# Exploring a minibinder for demethylmenaquinone methyltransferase

The target is demethylmenaquinone methyltransferase from the Patescibacteria group.

Target sequence: MRGFVLKSGTELINPFKLLERVGIRQTWHVADLGCGSTGHFVLPAAQMVGPDGEVYAVDIRRDFLEHVAHTAKQEQFFNIKTVWSDMDVYGATRIPESSLDLCLLINNLFLSQNRPSLIREMARLTKPGGRVVIVEWKASATPIGPPVERRLSVEQSKVICQSPYFELLDEVDVGHSHYGLLYERTESPV

Starting minibinder sequence: MSEAFKAVLAVIDQRVIMLGRESKDEEKSKLSDEQLDEIIDLAVELLEKYGYDLSELTEEEREELKKYFKKFPIDYEAIKKQLKKEIEED

Predicted starting complex, target first:
Amino acid sequence: MRGFVLKSGTELINPFKLLERVGIRQTWHVADLGCGSTGHFVLPAAQMVGPDGEVYAVDIRRDFLEHVAHTAKQEQFFNIKTVWSDMDVYGATRIPESSLDLCLLINNLFLSQNRPSLIREMARLTKPGGRVVIVEWKASATPIGPPVERRLSVEQSKVICQSPYFELLDEVDVGHSHYGLLYERTESPV
Amino acid sequence: MSEAFKAVLAVIDQRVIMLGRESKDEEKSKLSDEQLDEIIDLAVELLEKYGYDLSELTEEEREELKKYFKKFPIDYEAIKKQLKKEIEED
């Protein structure tokens, strides 16, 4: 029998709940690495950090960034900057070093083709004492997410993120379809 | 927009993002209405394989999906192949 109807909210991440859980604060500088085309986390983050904070929407696809910038303008957000970058290349992201209070990598770790470089890039951008959040698809999620063989388990993500730059603070409940890992950027130099 | 619309959008968008990292730029193009109708039909088929009821997806919503995805170059052959593969998997 098939009576199932997809319901939003149970299979999507609530950006406000996630950002509140990881402790976003007004005036913070935040980056969404691999932000995609919709600004799903960018716009809520911009709202939560307020006009004295700043959100960097980072992506390798210029067309996605153009769409995010258009949406930000229409919604009258003035604290969002788009940044083109191949974040798998260390040093490529034109955000001031050690300037981020919060670095988000949501649904992007599994896509990385040079994970050590990505980890070093995140560490380079994030303040010592800043926060780094990894969110990825659970293996049991419905077909909404990427093919199951492309997904990373929690354990695989922890191995990838193992470095002197990040200390795991907590595993974050992100709902039925995703898991989250909250790290603190250590004092270790990149 | 309905839950059906959101599900179809999410399935297509996730594959566009994933495959976009793997495809060369010259393999991507802005798709025609016919190509997008085919991709949408495949996404619907995949969702229905997993028990989703997409009967509430309206013609207006289909047009909005096409309008949205026309904005972005897509590797048509890759996404078509990927969706068909997922439909055929056990």

All the structures and binding effects described here come from computation, not from measurement.

## 1. Phe72Arg

Does Phe72Arg loosen the binder's hold on the target? Yes, the predicted hold is weaker, so the starting design remains the parent, the best design so far and the basis for the next variant.

Phe72 sits in a binder loop and rests against target Ser37, Asp63, Phe64 and His67. Arginine gives up those contacts and brings its positive charge near target Arg61, and the binder shifts on the target. Lost aromatic packing and charge repulsion probably both contribute.

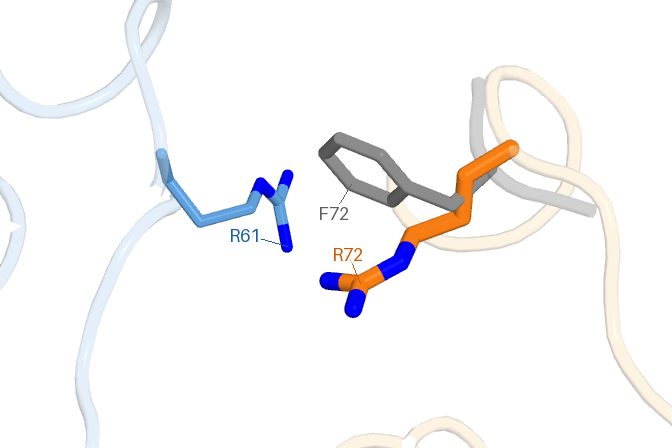
Phe72Arg near target Arg61, with the old binder laid onto the new pose, the old side chain in gray, the new one in orange and the target in blue. Throughout, dashed lines are the polar contacts of just the one model drawn; a bond that most other predictions lack is treated as absent in the text.

## 2. Glu22Trp

After Glu22Trp, how well does the design bind? Less well than before, by prediction, and the substitution is dropped.

Glu22, on the binder's first helix, forms a salt bridge with target Arg150. Tryptophan instead lies against target Leu111, Gln113 and Arg150 and hydrogen bonds to the Leu111 backbone. The broader contact apparently does not make up for the lost charge pair.

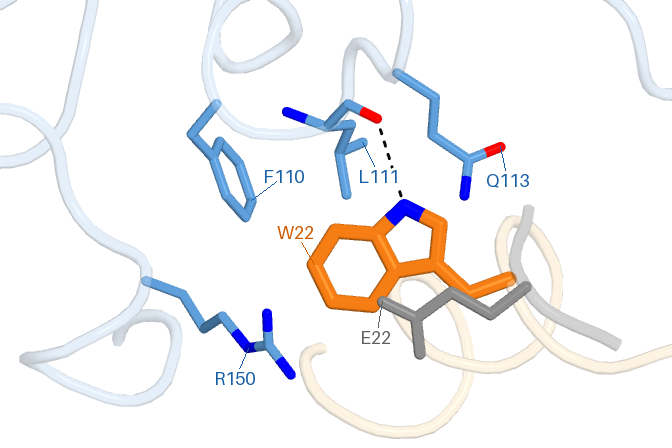
Glu22Trp with target Phe110, Leu111, Gln113 and Arg150.

## 3. Ile17Val

Is the Ile17Val variant better than the parent, worse, or the same? It is predicted to be better, and becomes the new parent.

Valine is one carbon smaller than isoleucine, and both touch target Phe64 from the first helix. Elsewhere, binder Tyr50 picks up a contact with target Ala141. The binder may settle a little differently, but the contacts at position 17 do not explain the gain.

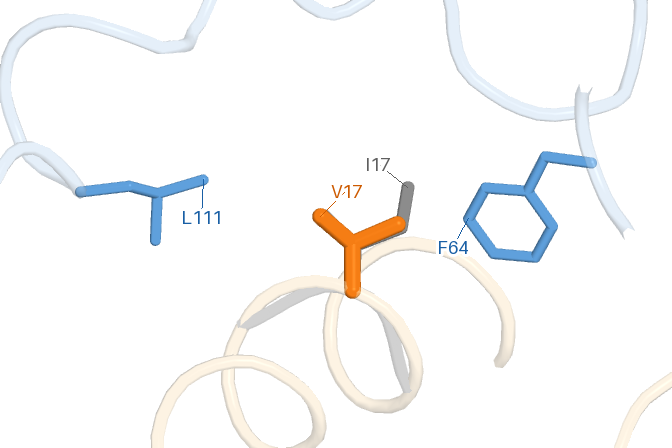
Ile17Val with target Phe64 and Leu111.

## 4. Phe72Gln

Does Phe72Gln weaken the binder's grip? Yes, the modelled grip is far weaker, and Phe72 stays.

Glutamine finds no stable partner where the ring met target Ser37, Asp63, Phe64 and His67. The binder moves, and despite some new contacts elsewhere, its Val17 leaves target Phe64. Hydrogen bonds from binder Tyr68 to target Ser37 and from binder Arg15 to the target Ile144 backbone also disappear. Since glutamine is neutral, the missing ring is the likely problem it shares with arginine here.

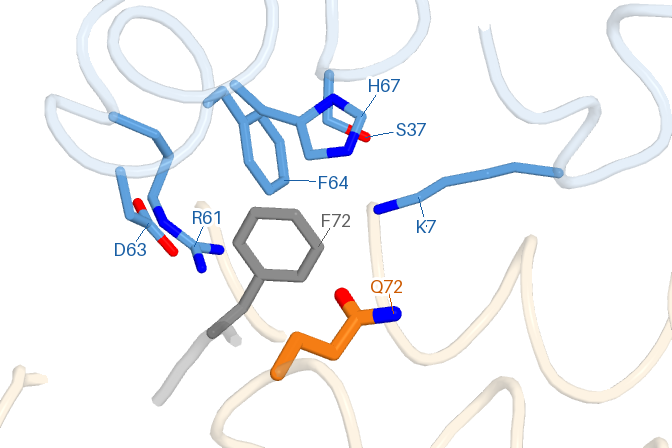
Phe72Gln with target Lys7, Ser37, Arg61, Asp63, Phe64 and His67.

## 5. Ser55Tyr

With Ser55Tyr in place, how well does the design bind? It is expected to bind about as well as before, so the parent is unchanged.

Neither serine nor tyrosine makes a lasting contact with the target from this binder loop. A large ring presumably adds little when it has nothing to settle against.

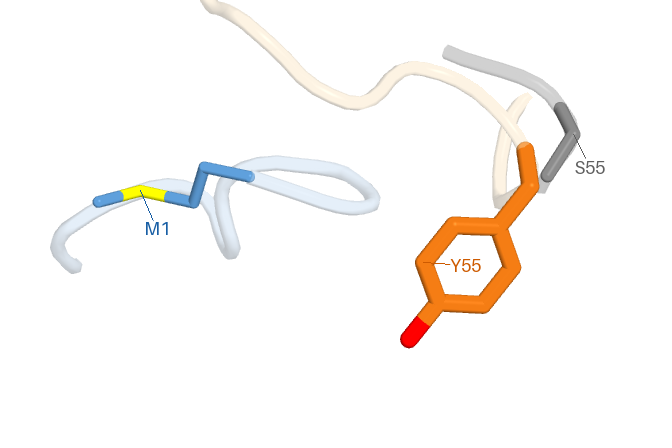
Ser55Tyr with target Met1.

## 6. Met1Pro and Val17Tyr

Is a variant with both Met1Pro and Val17Tyr better, worse, or the same? The prediction is better, and both substitutions carry forward.

At the binder's N-terminus, Pro1 touches target Phe4, whereas methionine had no regular partner. On the first helix, Tyr17 keeps valine's contact with target Phe64 and also reaches Gly36, Asn108 and Leu111. It hydrogen bonds to target Asp59, Asn108 and the Gly34 backbone. Binder Arg21 gains a hydrogen bond to target Asn108 too, while binder Tyr50 leaves target Ala141.

A ring tipped with a hydroxyl suits this mix of greasy and polar groups. Still, the substitutions arrive together, so neither can be given the credit alone.

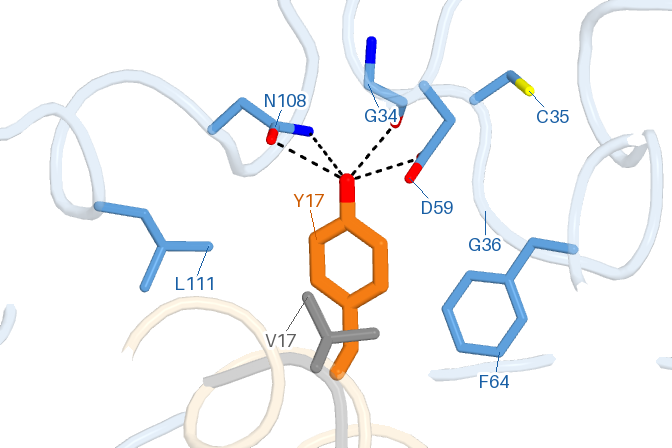
Val17Tyr with target Gly34, Cys35, Gly36, Asp59, Phe64, Asn108 and Leu111.

## 7. Glu22Asp

Does Glu22Asp reduce the binder's hold? Yes, the computed hold is reduced, and the parent keeps glutamate.

Aspartate still forms the salt bridge from the first helix to target Arg150, so no lost partner accounts for the result. Its side chain is one carbon shorter, which may leave the charges meeting at a less favorable distance or angle.

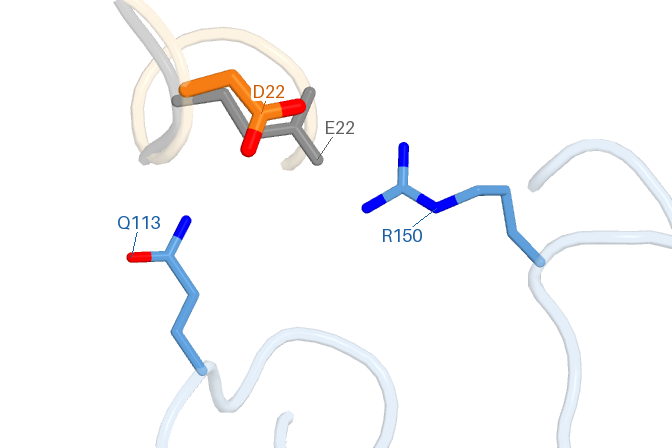
Glu22Asp with target Gln113 and Arg150.

## 8. Gln14Val

How well does the design bind after Gln14Val? Predicted binding is about the same, and the substitution is not kept.

Gln14, on the first helix, lies against Gly145 and Pro146 in a target loop. Valine preserves both contacts and adds target Trp137. This suggests that glutamine's amide is dispensable and that a compact nonpolar group can do a similar job.

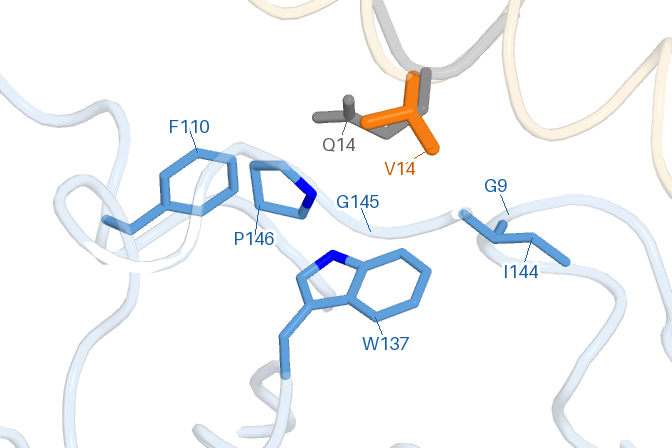
Gln14Val with target Gly9, Phe110, Trp137, Ile144, Gly145 and Pro146.

## 9. Gln14Tyr

Is the Gln14Tyr variant better than the parent, worse, or the same? It is predicted to be far worse, so Gln14 remains.

Tyrosine keeps target Gly145 and Pro146 and adds Ser8, Phe110 and Trp137, and binder Lys85 gains a salt bridge with target Glu149. However, target Ile144 loses both its packing with binder Val11 and its backbone hydrogen bond with binder Arg15. Binder Lys71 also loses its hydrogen bond to target His67. Given that valine is tolerated, the bulky ring may be wedging other contacts apart.

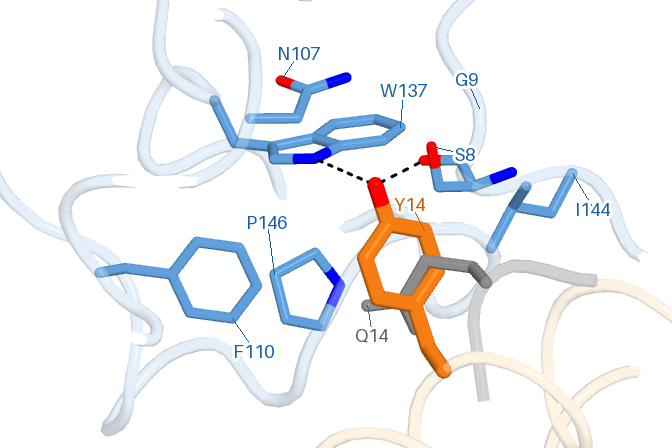
Gln14Tyr with target Ser8, Gly9, Asn107, Phe110, Trp137, Ile144 and Pro146.

## 10. Phe5Tyr

Does Phe5Tyr loosen the hold on the target? No, the modelled hold is essentially unaffected, and the parent stays as it is.

Phe5, early in the binder's first helix, touches target Met1 and Phe4. Tyrosine, with its added hydroxyl, maintains neither contact. Losing them at no clear cost suggests that this packing at the target's N-terminus contributes little.

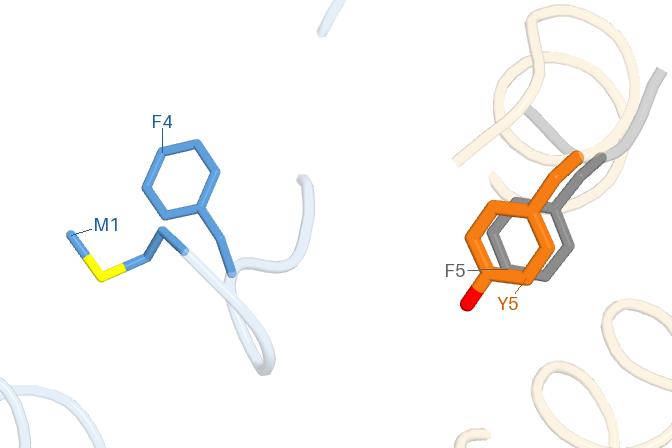
Phe5Tyr with target Met1 and Phe4.

## 11. Glu22Tyr

After Glu22Tyr, how well does the design bind? It is expected to bind far less well, and the variant is set aside.

Tyrosine lies against target Gln113 and Arg150 and hydrogen bonds to Arg150 and the Leu111 backbone, but it cannot reproduce the salt bridge. Elsewhere, binder Tyr52 gains contacts with target Thr142 and Ile144, while binder Tyr17 loses target Gly36. Taken with tryptophan and aspartate, this suggests that position 22 needs both a negative charge and enough reach.

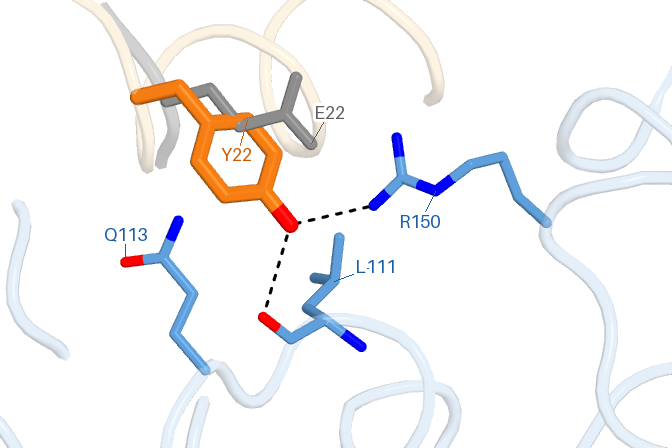
Glu22Tyr with target Leu111, Gln113 and Arg150.

## 12. Lys28Gln

Does Lys28Gln make the design better, worse, or no different? The computed result is worse, so lysine stays.

Lys28 sits in a binder loop close to target Arg61, which is also positively charged. Glutamine replaces that pairing with a hydrogen bond to Arg61. Such an exchange would ordinarily look helpful, and the contacts leave the decline unexplained.

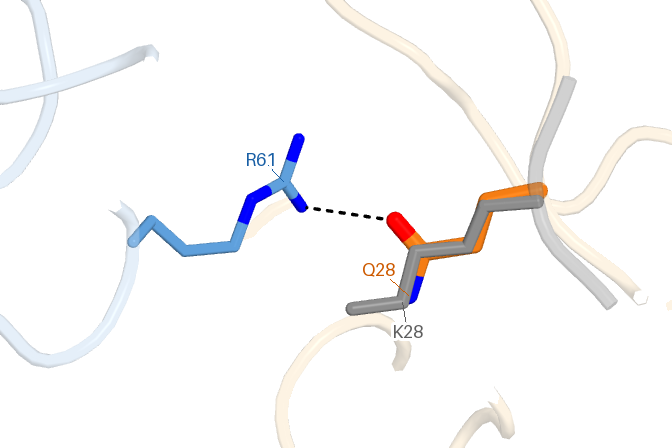
Lys28Gln with target Arg61.

## 13. Pro73Lys

Does Pro73Lys weaken the binder's grip? No, the predicted grip becomes firmer, and this variant is the new parent.

Pro73, next to Phe72 in a binder loop, hydrogen bonds through its backbone to target Arg61. Lysine keeps that bond and adds a backbone hydrogen bond to target Asp63. Unlike proline, it has a backbone NH to donate and more freedom to turn, so the benefit may owe more to removing proline than to adding a charge.

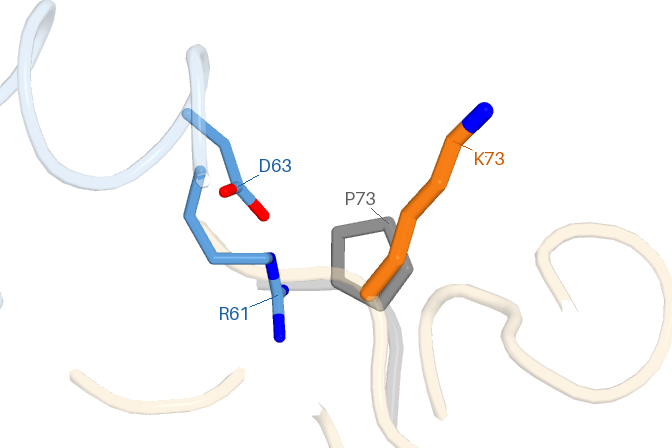
Pro73Lys with target Arg61 and Asp63.

## 14. Leu9Phe

With Leu9Phe, how well does the design bind? Better than before, according to the prediction, and the substitution joins the parent.

On the first helix, leucine touches target Phe4, whereas phenylalanine rests against target Thr38. The larger, flatter side chain may fit more snugly against the target loop that binder Tyr17, Tyr68 and Phe72 already engage.

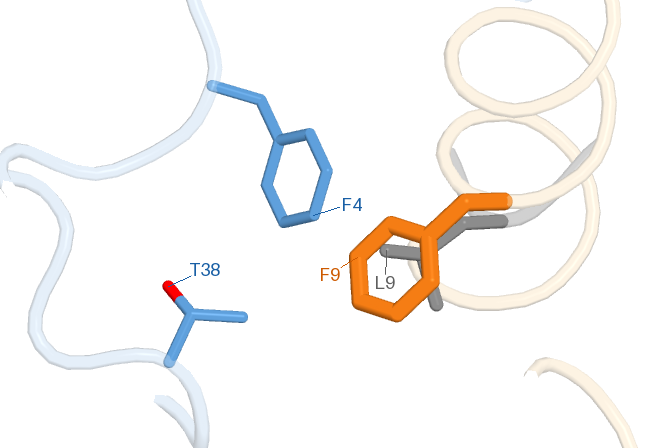
Leu9Phe with target Phe4 and Thr38.

## 15. Lys28Met

Is the Lys28Met variant better than the parent, worse, or the same? It is modelled as about the same, and is not carried forward.

Methionine removes the binder loop's positive charge near target Arg61 and only grazes that residue. Neither neutral replacement helps at this position, so the apparent repulsion probably costs little.

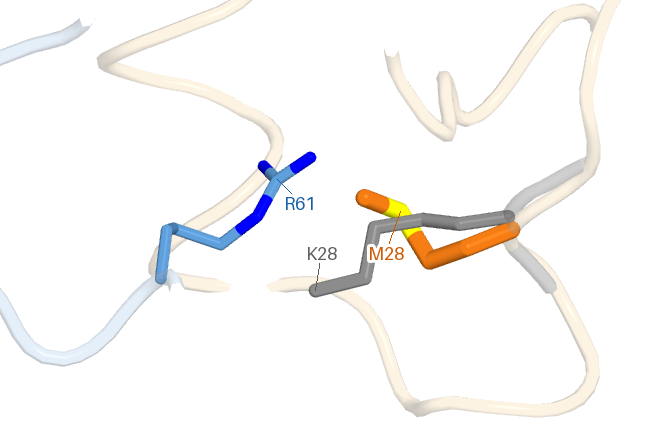
Lys28Met with target Arg61.

## The resulting design

The best design overall is the variant that introduces Leu9Phe. It differs from the start by Met1Pro, Leu9Phe, Ile17Tyr (by way of valine) and Pro73Lys, and is predicted to bind far better.

Final sequence: PSEAFKAVFAVIDQRVYMLGRESKDEEKSKLSDEQLDEIIDLAVELLEKYGYDLSELTEEEREELKKYFKKFKIDYEAIKKQLKKEIEED

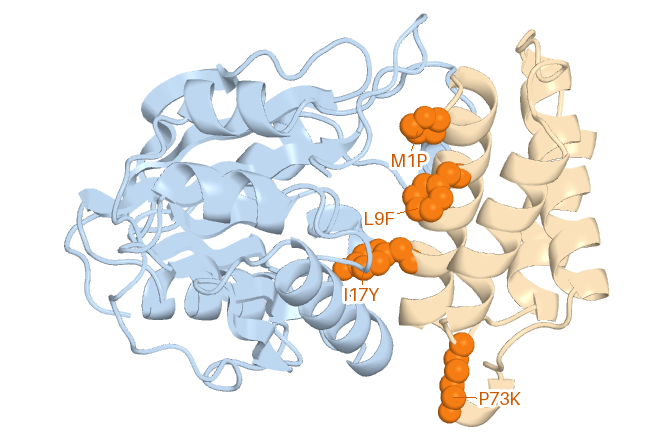
The whole final complex, with the target in pale blue, the binder in pale orange and the side chains that differ from the start as orange spheres.

## What this target wants from a binder

The predictions favor an interface built around the binder's first helix. Phe9 supplies a ring against target Thr38, and Glu22 supplies a long acidic side chain for target Arg150. Tyr17 combines packing on target Phe64 and Leu111 with hydrogen bonds to Gly34, Asp59 and Asn108, although its benefit is seen only together with Pro1. Binder Arg15 bonds to the target backbone from Pro143 to Gly145, and binder Met18 nestles against target Phe110, Leu111, Pro147 and Arg150, but no variant tests either.

Beyond that helix, the predictions favor an aromatic ring at binder position 72, against target Phe64 and His67, followed by a residue such as lysine whose backbone can bond to target Arg61 and Asp63.

They argue against replacing binder Phe72 with a polar or positive side chain, putting a bulky ring at position 14, or exchanging Glu22 for a shorter acid or an aromatic. Tyrosine at positions 5 or 55 offers no predicted gain, and neutralizing Lys28 at best breaks even. Extra contacts seem to be a poor trade when they cost the salt bridge to target Arg150 or disturb the fit around target Ile144.